Target, a TNase-like domain-containing protein from Alphaproteobacteria: MTRPTPLRRRWLAFVALPLAAAGGFALWPDTGEAQGREDEDGTERALFPVCSGPVRVTCVVDGDTIWYRGTKIRIADIDTPEVTRPGCPRERELGRRATERLRQLLNAGAFRLETPPGGRTQDRFGRELRIITRGGQSLGNVLVSEGLAHRWGGSKRGWCGAART

Starting minibinder: GGPTPEKRVENEAFLRRVMAMVYEYMKVEDFDEIRRMREEILAAFREHLRARGFTPAEIKEDVEDLEEALREGDPDEIELLLRYVLAQR

Folding the sequences together gives this model.
């Protein structure tokens, strides 16, 4: 009888290996060390590649999902087109654009990982939920304003046609 | 209450069938096949929940959640969702 690992095993290899990359950061006075930033005022800073391969610590999965320090996080205020199992070429293309845009926004500077309204930090399935902000403004709303995301909780709309669901 | 012992057996059999469908779904690259296989999985799930006495509102919510999970394409998360829902009845 193979026991499924309980939900608890969400990738613990958090170890960002403060890596050699930490050396490069020393050249910019206000960037500090990667590990120390979150303790100062809840502000986060990291470099996000797009995810590739099975080992994931900090990377962008798609426009509404990231890995950060070994934790997979769903950006709770938006829904973006999918890149892994899209239903049409348009969805794949918009999903690629949303993914890259989120990567650029995250890499452009400091951000905060905030609890969604209502205080729920996990959904009923145990997925980590956060809203990503900068200067009090949602980065997800930037994607919405650029046509790369829909606001979560509104009309459920597809990406492969004009019809609404 | 959760499901009876007989219903747990039926739920496990269903879970195995659906996960087999999910793994095949993960292999296809044609968009028409991706959409068709996703709809097939959702239809099977909807019918199973109906047979277990889930209300229309519960079915709508659970099917929407499964659809999102199928689009995201993470089989481990899909299985967790299915196990969570099937533990209800």
């Amino acid at each position: 009888m193979t026991r499924p690992t309980p939900l608890r095993r969400r990738w613990l290899a958090f170890v960002a290996l403060p890596l050699a990359a930490a050396g490069g950061f020393a050249l910019w006075p206000d960037t500090g060390e990667a590990q120390g930033r979150e303790d100062e005022d809840g502000t986060e800073r990291a470099l996000f590649p797009v995810c590739s391969g099975p080992v994931r610590v900090t990377c962008v999965v798609d426009g509404d999902t990231i890995w950060y320090r070994g934790t997979k996080i769903r950006i709770a205020d938006i829904d973006t087109p999918e890149v892994t199992r899209p239903g049409c070429p348009r969805e794949r293309e918009l999903g690629r654009r949303a993914t890259e845009r989120l990567r650029q926004l995250l890499n452009a500077g400091a951000f905060r990982l905030e609890t969604p309204p209502g205080g729920r930090t996990q959904d009923r399935f145990g997925r980590e939920l956060r809203i990503i902000t900068r200067g009090g403004q949602s980065l997800g709303n930037v994607l919405v304003s650029e046509g790369l995301a829909h606001r979560w909780g509104g009309s459920k709309r597809g990406w492969c046609g004009a019809a609404r669901t | 209450g959760g499901p009876t012992p007989e219903k747990r057996v039926e739920n496990e059999a269903f879970l195995r069938r659906v996960m087999a469908m999910v793994y095949e779904y993960m292999k296809v690259e044609d968009f028409d096949e991706i959409r068709r296989m996703r709809e097939e999985i959702l239809a099977a799930f909807r019918e199973h929940l109906r047979a277990r006495g889930f209300t229309p509102a519960e079915i709508k919510e659970d099917v929407e959640d499964l659809e999102e999970a199928l689009r995201e394409g993470d089989p481990d998360e899909i299985e967790l969702l299915l196990r969570y829902v099937l533990a209800q009845r």

Every structure and binding outcome here came from prediction, and nothing was measured.

## Step 1: Glu68 and Tyr84

As a variant of the starting sequence, Glu68 to Asp with Tyr84 to Trp was predicted to bind about equally well. Position 68 lost its salt bridge to target Arg74 but also left the like-charged target Asp79. Trp84 packed against target Arg3 and Pro6 instead of Arg124 and Phe125. Gains and losses may have cancelled, and neither substitution was kept.

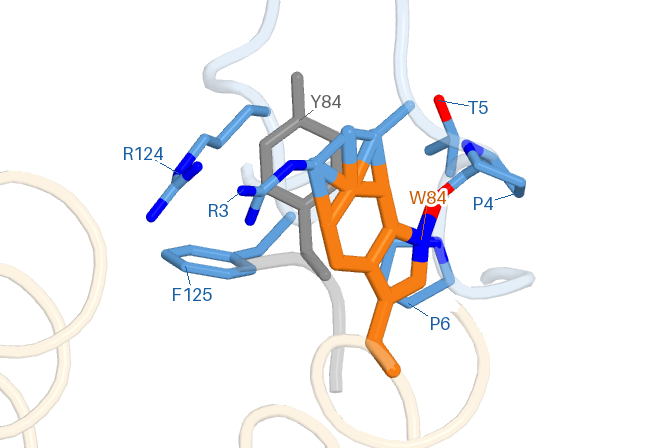
Tyr84 to Trp, with the old side chain gray, the new one orange, and target residues including Arg3, Pro6, Arg124 and Phe125 blue. The close-ups each come from a single predicted structure, whose polar contacts are dashed; the text goes by what most predictions agree on, which may be fewer bonds.

## Step 2: Glu68 and Glu72

Glu68 to Lys with Glu72 to Lys gave, by prediction, a better binder. In helix 3, Glu72 had paired with target Arg74 and Arg127 while sitting near the acidic Asp64 and Glu82. Lysine there bridged to target Asp62 and Asp64 and hydrogen-bonded to Thr65, suggesting that this patch preferred a positive charge despite Arg74. Binder Lys68 only grazed target Trp152, and binder Glu77 gained a salt bridge to target Arg127. Neither substitution was tested alone, and both entered the parent sequence.

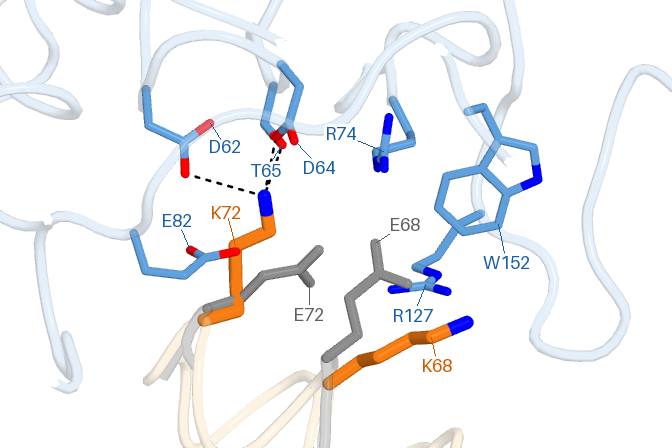
Glu68 to Lys and Glu72 to Lys, with target Asp62, Asp64, Thr65, Arg74 and Trp152.

## Step 3: Lys72

The modelled interaction of the Lys72 to Thr variant lost much of its strength against the parent sequence. No reliable pose emerged. Short, neutral threonine presumably could not replace the salt bridges to target Asp62 and Asp64, and lysine stayed.

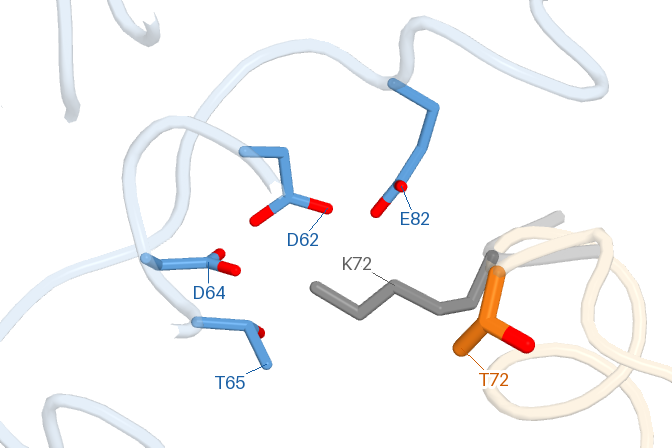
Lys72 to Thr, overlaid on the parent pose, with target Asp62, Asp64, Thr65 and Glu82.

## Step 4: Val28 and Asp74

The mutant combining Val28 to Glu and Asp74 to Met was expected to bind far less avidly than the parent sequence. Both were loop positions: the Val28 backbone had hydrogen-bonded to target Arg85, and Asp74 had paired with target Lys72. The variant could not be placed with confidence and was dropped. Losing the charge pair may have mattered, but either substitution could have been responsible.

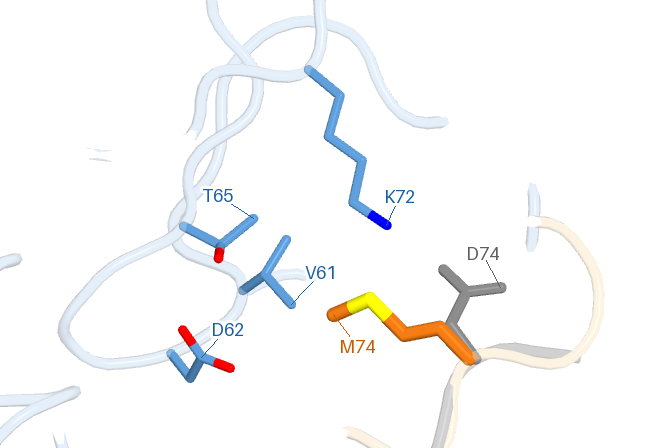
Asp74 to Met, overlaid on the parent pose, with target Val61, Asp62, Thr65 and Lys72.

## Step 5: Glu77

Predicted binding after Glu77 to Asp improved. The shorter acid in helix 4 kept its salt bridge to target Lys72 and packed against target Arg127 instead of bridging to it. Binder Leu80 gained contact with target Phe125. Binder Lys72 took over packing against target Glu82 from binder Arg71, which also lost its bridge to target Glu91. The shorter side chain may have let the helices settle differently, and Asp77 was carried forward.

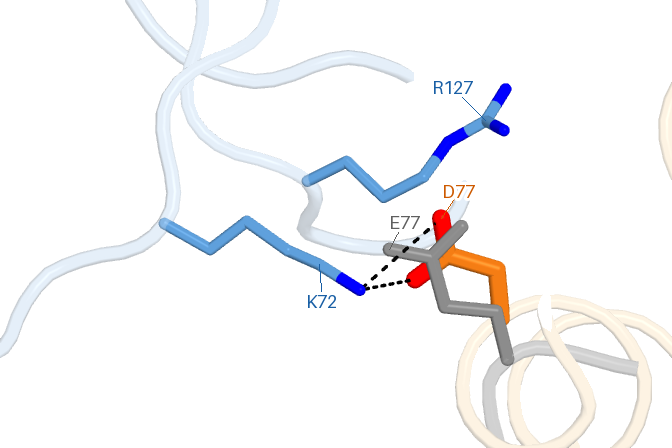
Glu77 to Asp, with target Lys72 and Arg127.

## Step 6: Gly73

As a variant of the parent sequence, Gly73 to His was a far weaker predicted binder. This loop glycine had only brushed target Arg85, yet histidine left the pose uncertain. The turn may have needed glycine's small size or backbone freedom, and glycine was retained.

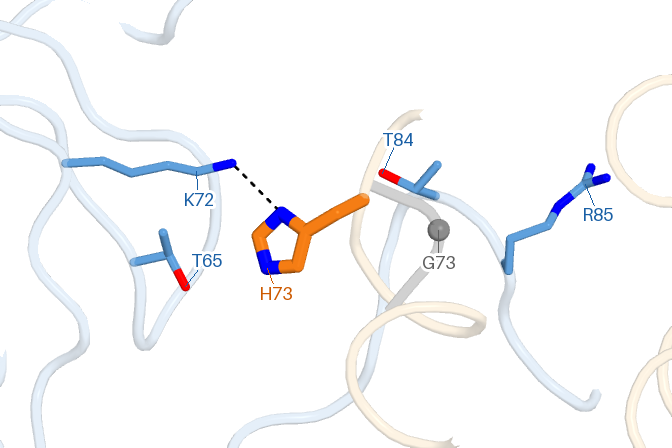
Gly73 to His, with target Thr65, Lys72, Thr84 and Arg85.

## Step 7: Met26 and Arg35

Met26 to His with Arg35 to Leu gave a much worse binder in the prediction. Met26 in helix 1 had packed against target Arg85, whereas histidine made a backbone hydrogen bond to it. Position 35 had no stable contact either way, and binder Leu80 lost touch with target Phe125. Reduced packing was a plausible cause, though an effect of Leu35 could not be excluded. Both were discarded.

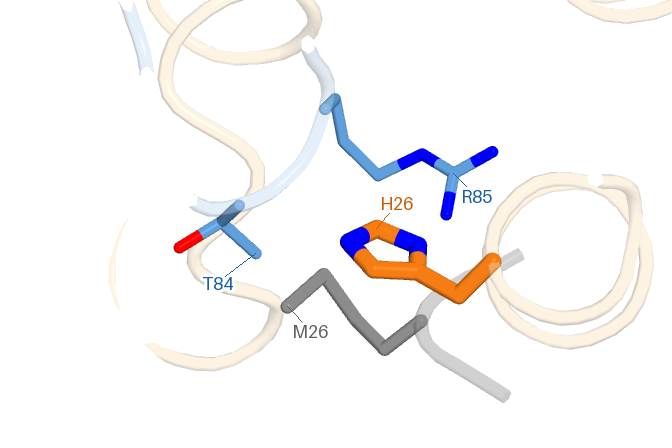
Met26 to His, with target Thr84 and Arg85.

## Step 8: Asp32

The Asp32 to Glu variant roughly kept the computed interaction strength of the parent sequence. Neither acid made a lasting target contact from this helix 2 position, so the extra length probably mattered little. Aspartate stayed.

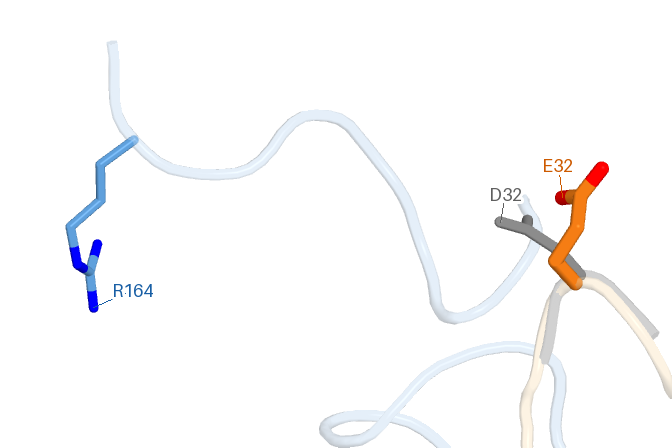
Asp32 to Glu, with target Arg164.

## Step 9: Asp65

The Asp65 to His mutant was expected to bind much less avidly than the parent sequence. Histidine in helix 3 still lay against target Phe125 but lost the salt bridge to target Arg124. This suggested that the negative charge mattered here, and aspartate was kept.

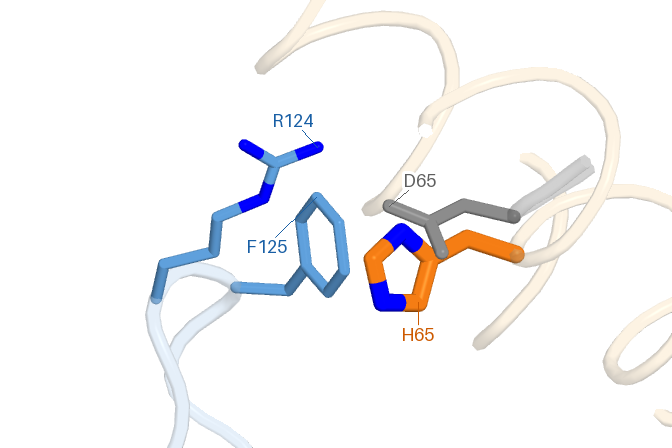
Asp65 to His, with target Arg124 and Phe125.

## Step 10: Glu58

Modelled binding after Glu58 to Asp was essentially unchanged. This helix 3 position kept its charge and had no persistent target contact with either side chain. The parent sequence stood.

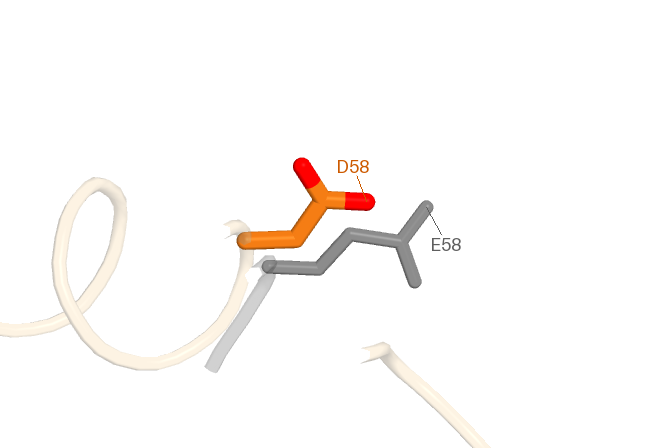
Glu58 to Asp, with no target residue near enough to draw.

## Step 11: Leu70

As a variant of the parent sequence, Leu70 to Asp was predicted to be a far weaker binder. Leucine had made only glancing contact with target Arg85, so its contacts did not explain the loss of a dependable pose. A charge here may have disturbed the binder's own hydrophobic packing. Leucine remained.

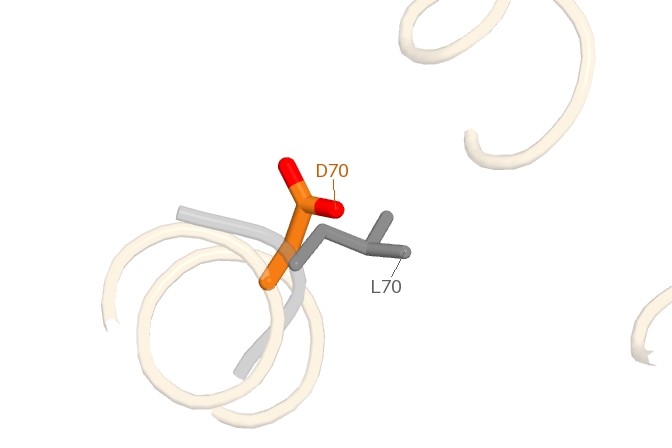
Leu70 to Asp, overlaid on the parent pose, with no target residue near enough to draw.

## Step 12: Leu81

Leu81 to Ile yielded a better predicted binder. Both side chains packed against target Phe125 from helix 4, while binder Met26 regained a backbone hydrogen bond to target Arg85. Isoleucine's branching may have adjusted the fit, though the local contacts showed no clear cause. Ile81 joined the parent sequence.

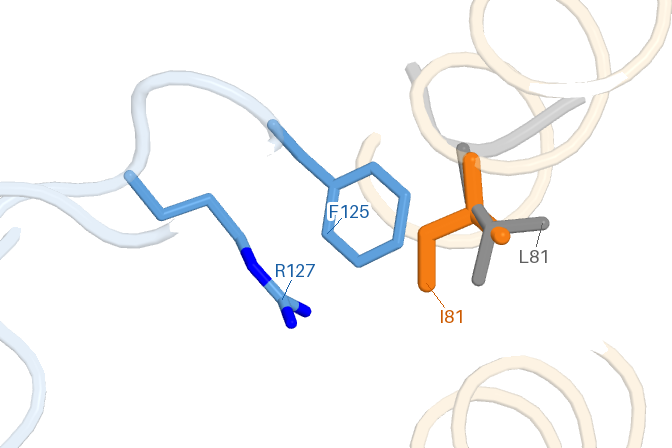
Leu81 to Ile, with target Phe125 and Arg127.

## Step 13: Phe31 and Lys72

With Phe31 to Leu and Lys72 to Met, the computed interaction weakened sharply against the parent sequence. Phe31 in helix 2 had covered the target from Pro86 to Pro89, and binder Lys72 had bridged to target Asp62, Asp64 and Glu82. No trustworthy pose remained. Loss of the ring, the charge or both could have been the cause, and neither substitution was kept.

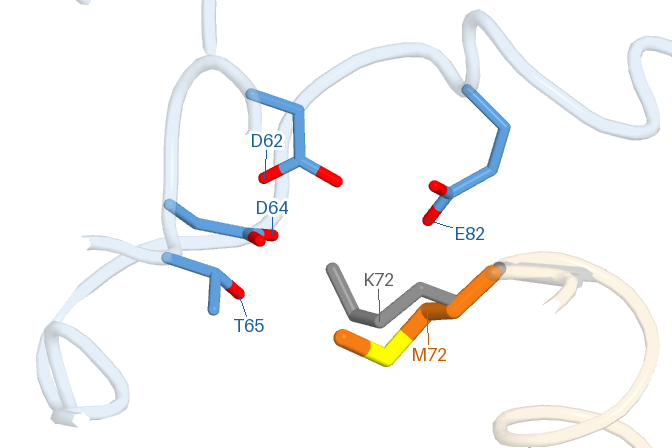
Lys72 to Met, overlaid on the parent pose, with target Asp62, Asp64, Thr65 and Glu82.

## Step 14: Asp62

The binder's Asp62 to Asn mutant was expected to bind about as avidly as the parent sequence. Its salt bridge to target Arg124 became a hydrogen bond, perhaps sufficient because binder Asp65 still supplied a nearby charge. The substitution was not adopted.

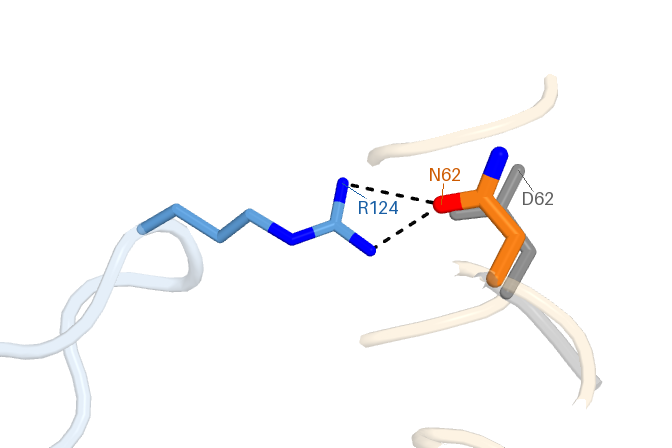
Asp62 to Asn, with target Arg124.

## Step 15: Ile81

Predicted binding after Ile81 to Met was reduced. Methionine still reached target Phe125, but binder Leu80 and Tyr84 lost their packing against target Arg127 and Arg124, respectively. The flexible chain may have supported its neighbours less well, and isoleucine stayed.

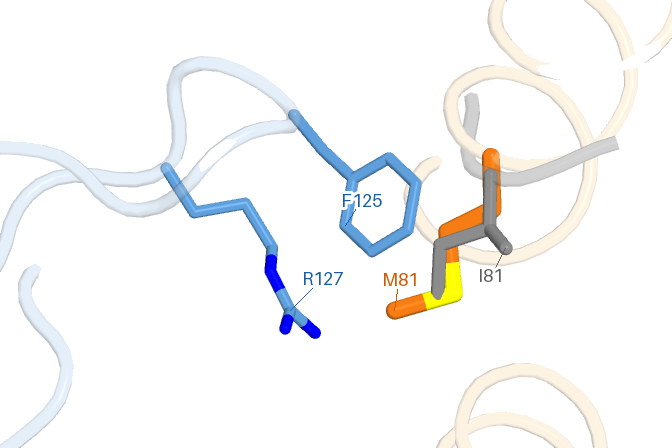
Ile81 to Met, with target Phe125 and Arg127.

## What the predictions favored

The best design, from step 12, carried Glu68 to Lys, Glu72 to Lys, Glu77 to Asp and Leu81 to Ile. It had a confidently modelled interface and was predicted to bind far better than the start.

Final sequence: GGPTPEKRVENEAFLRRVMAMVYEYMKVEDFDEIRRMREEILAAFREHLRARGFTPAEIKEDVEDLEKALRKGDPDDIELILRYVLAQR

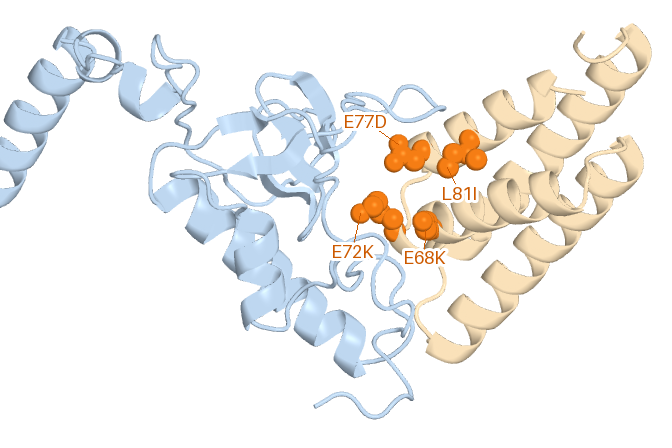
The final complex, with the target pale blue, the binder pale orange and side chains differing from the start as orange spheres.

The predictions favored charges matched to each patch. On the binder, that meant lysine at 72 facing target Asp62, Asp64 and Glu82, aspartate at 65 against target Arg124, and aspartate over glutamate at 77, pairing with target Lys72 and Arg127. Binder Asp74 also paired with target Lys72.

Around target Phe125, the favored design packed Leu80, Ile81 and Tyr84, with isoleucine preferred to leucine or methionine at 81. Binder Tyr25, Met26, Val28 and Ile34 held target Arg85 through packing and backbone hydrogen bonds, and binder Phe31 covered the adjoining stretch, though none of these five was varied alone.

Conservative changes at binder positions 32, 58 and 62 made little predicted difference. The predictions argued against removing the charge at binder 65 or 72, putting a bulky residue at Gly73, or placing an acid at Leu70.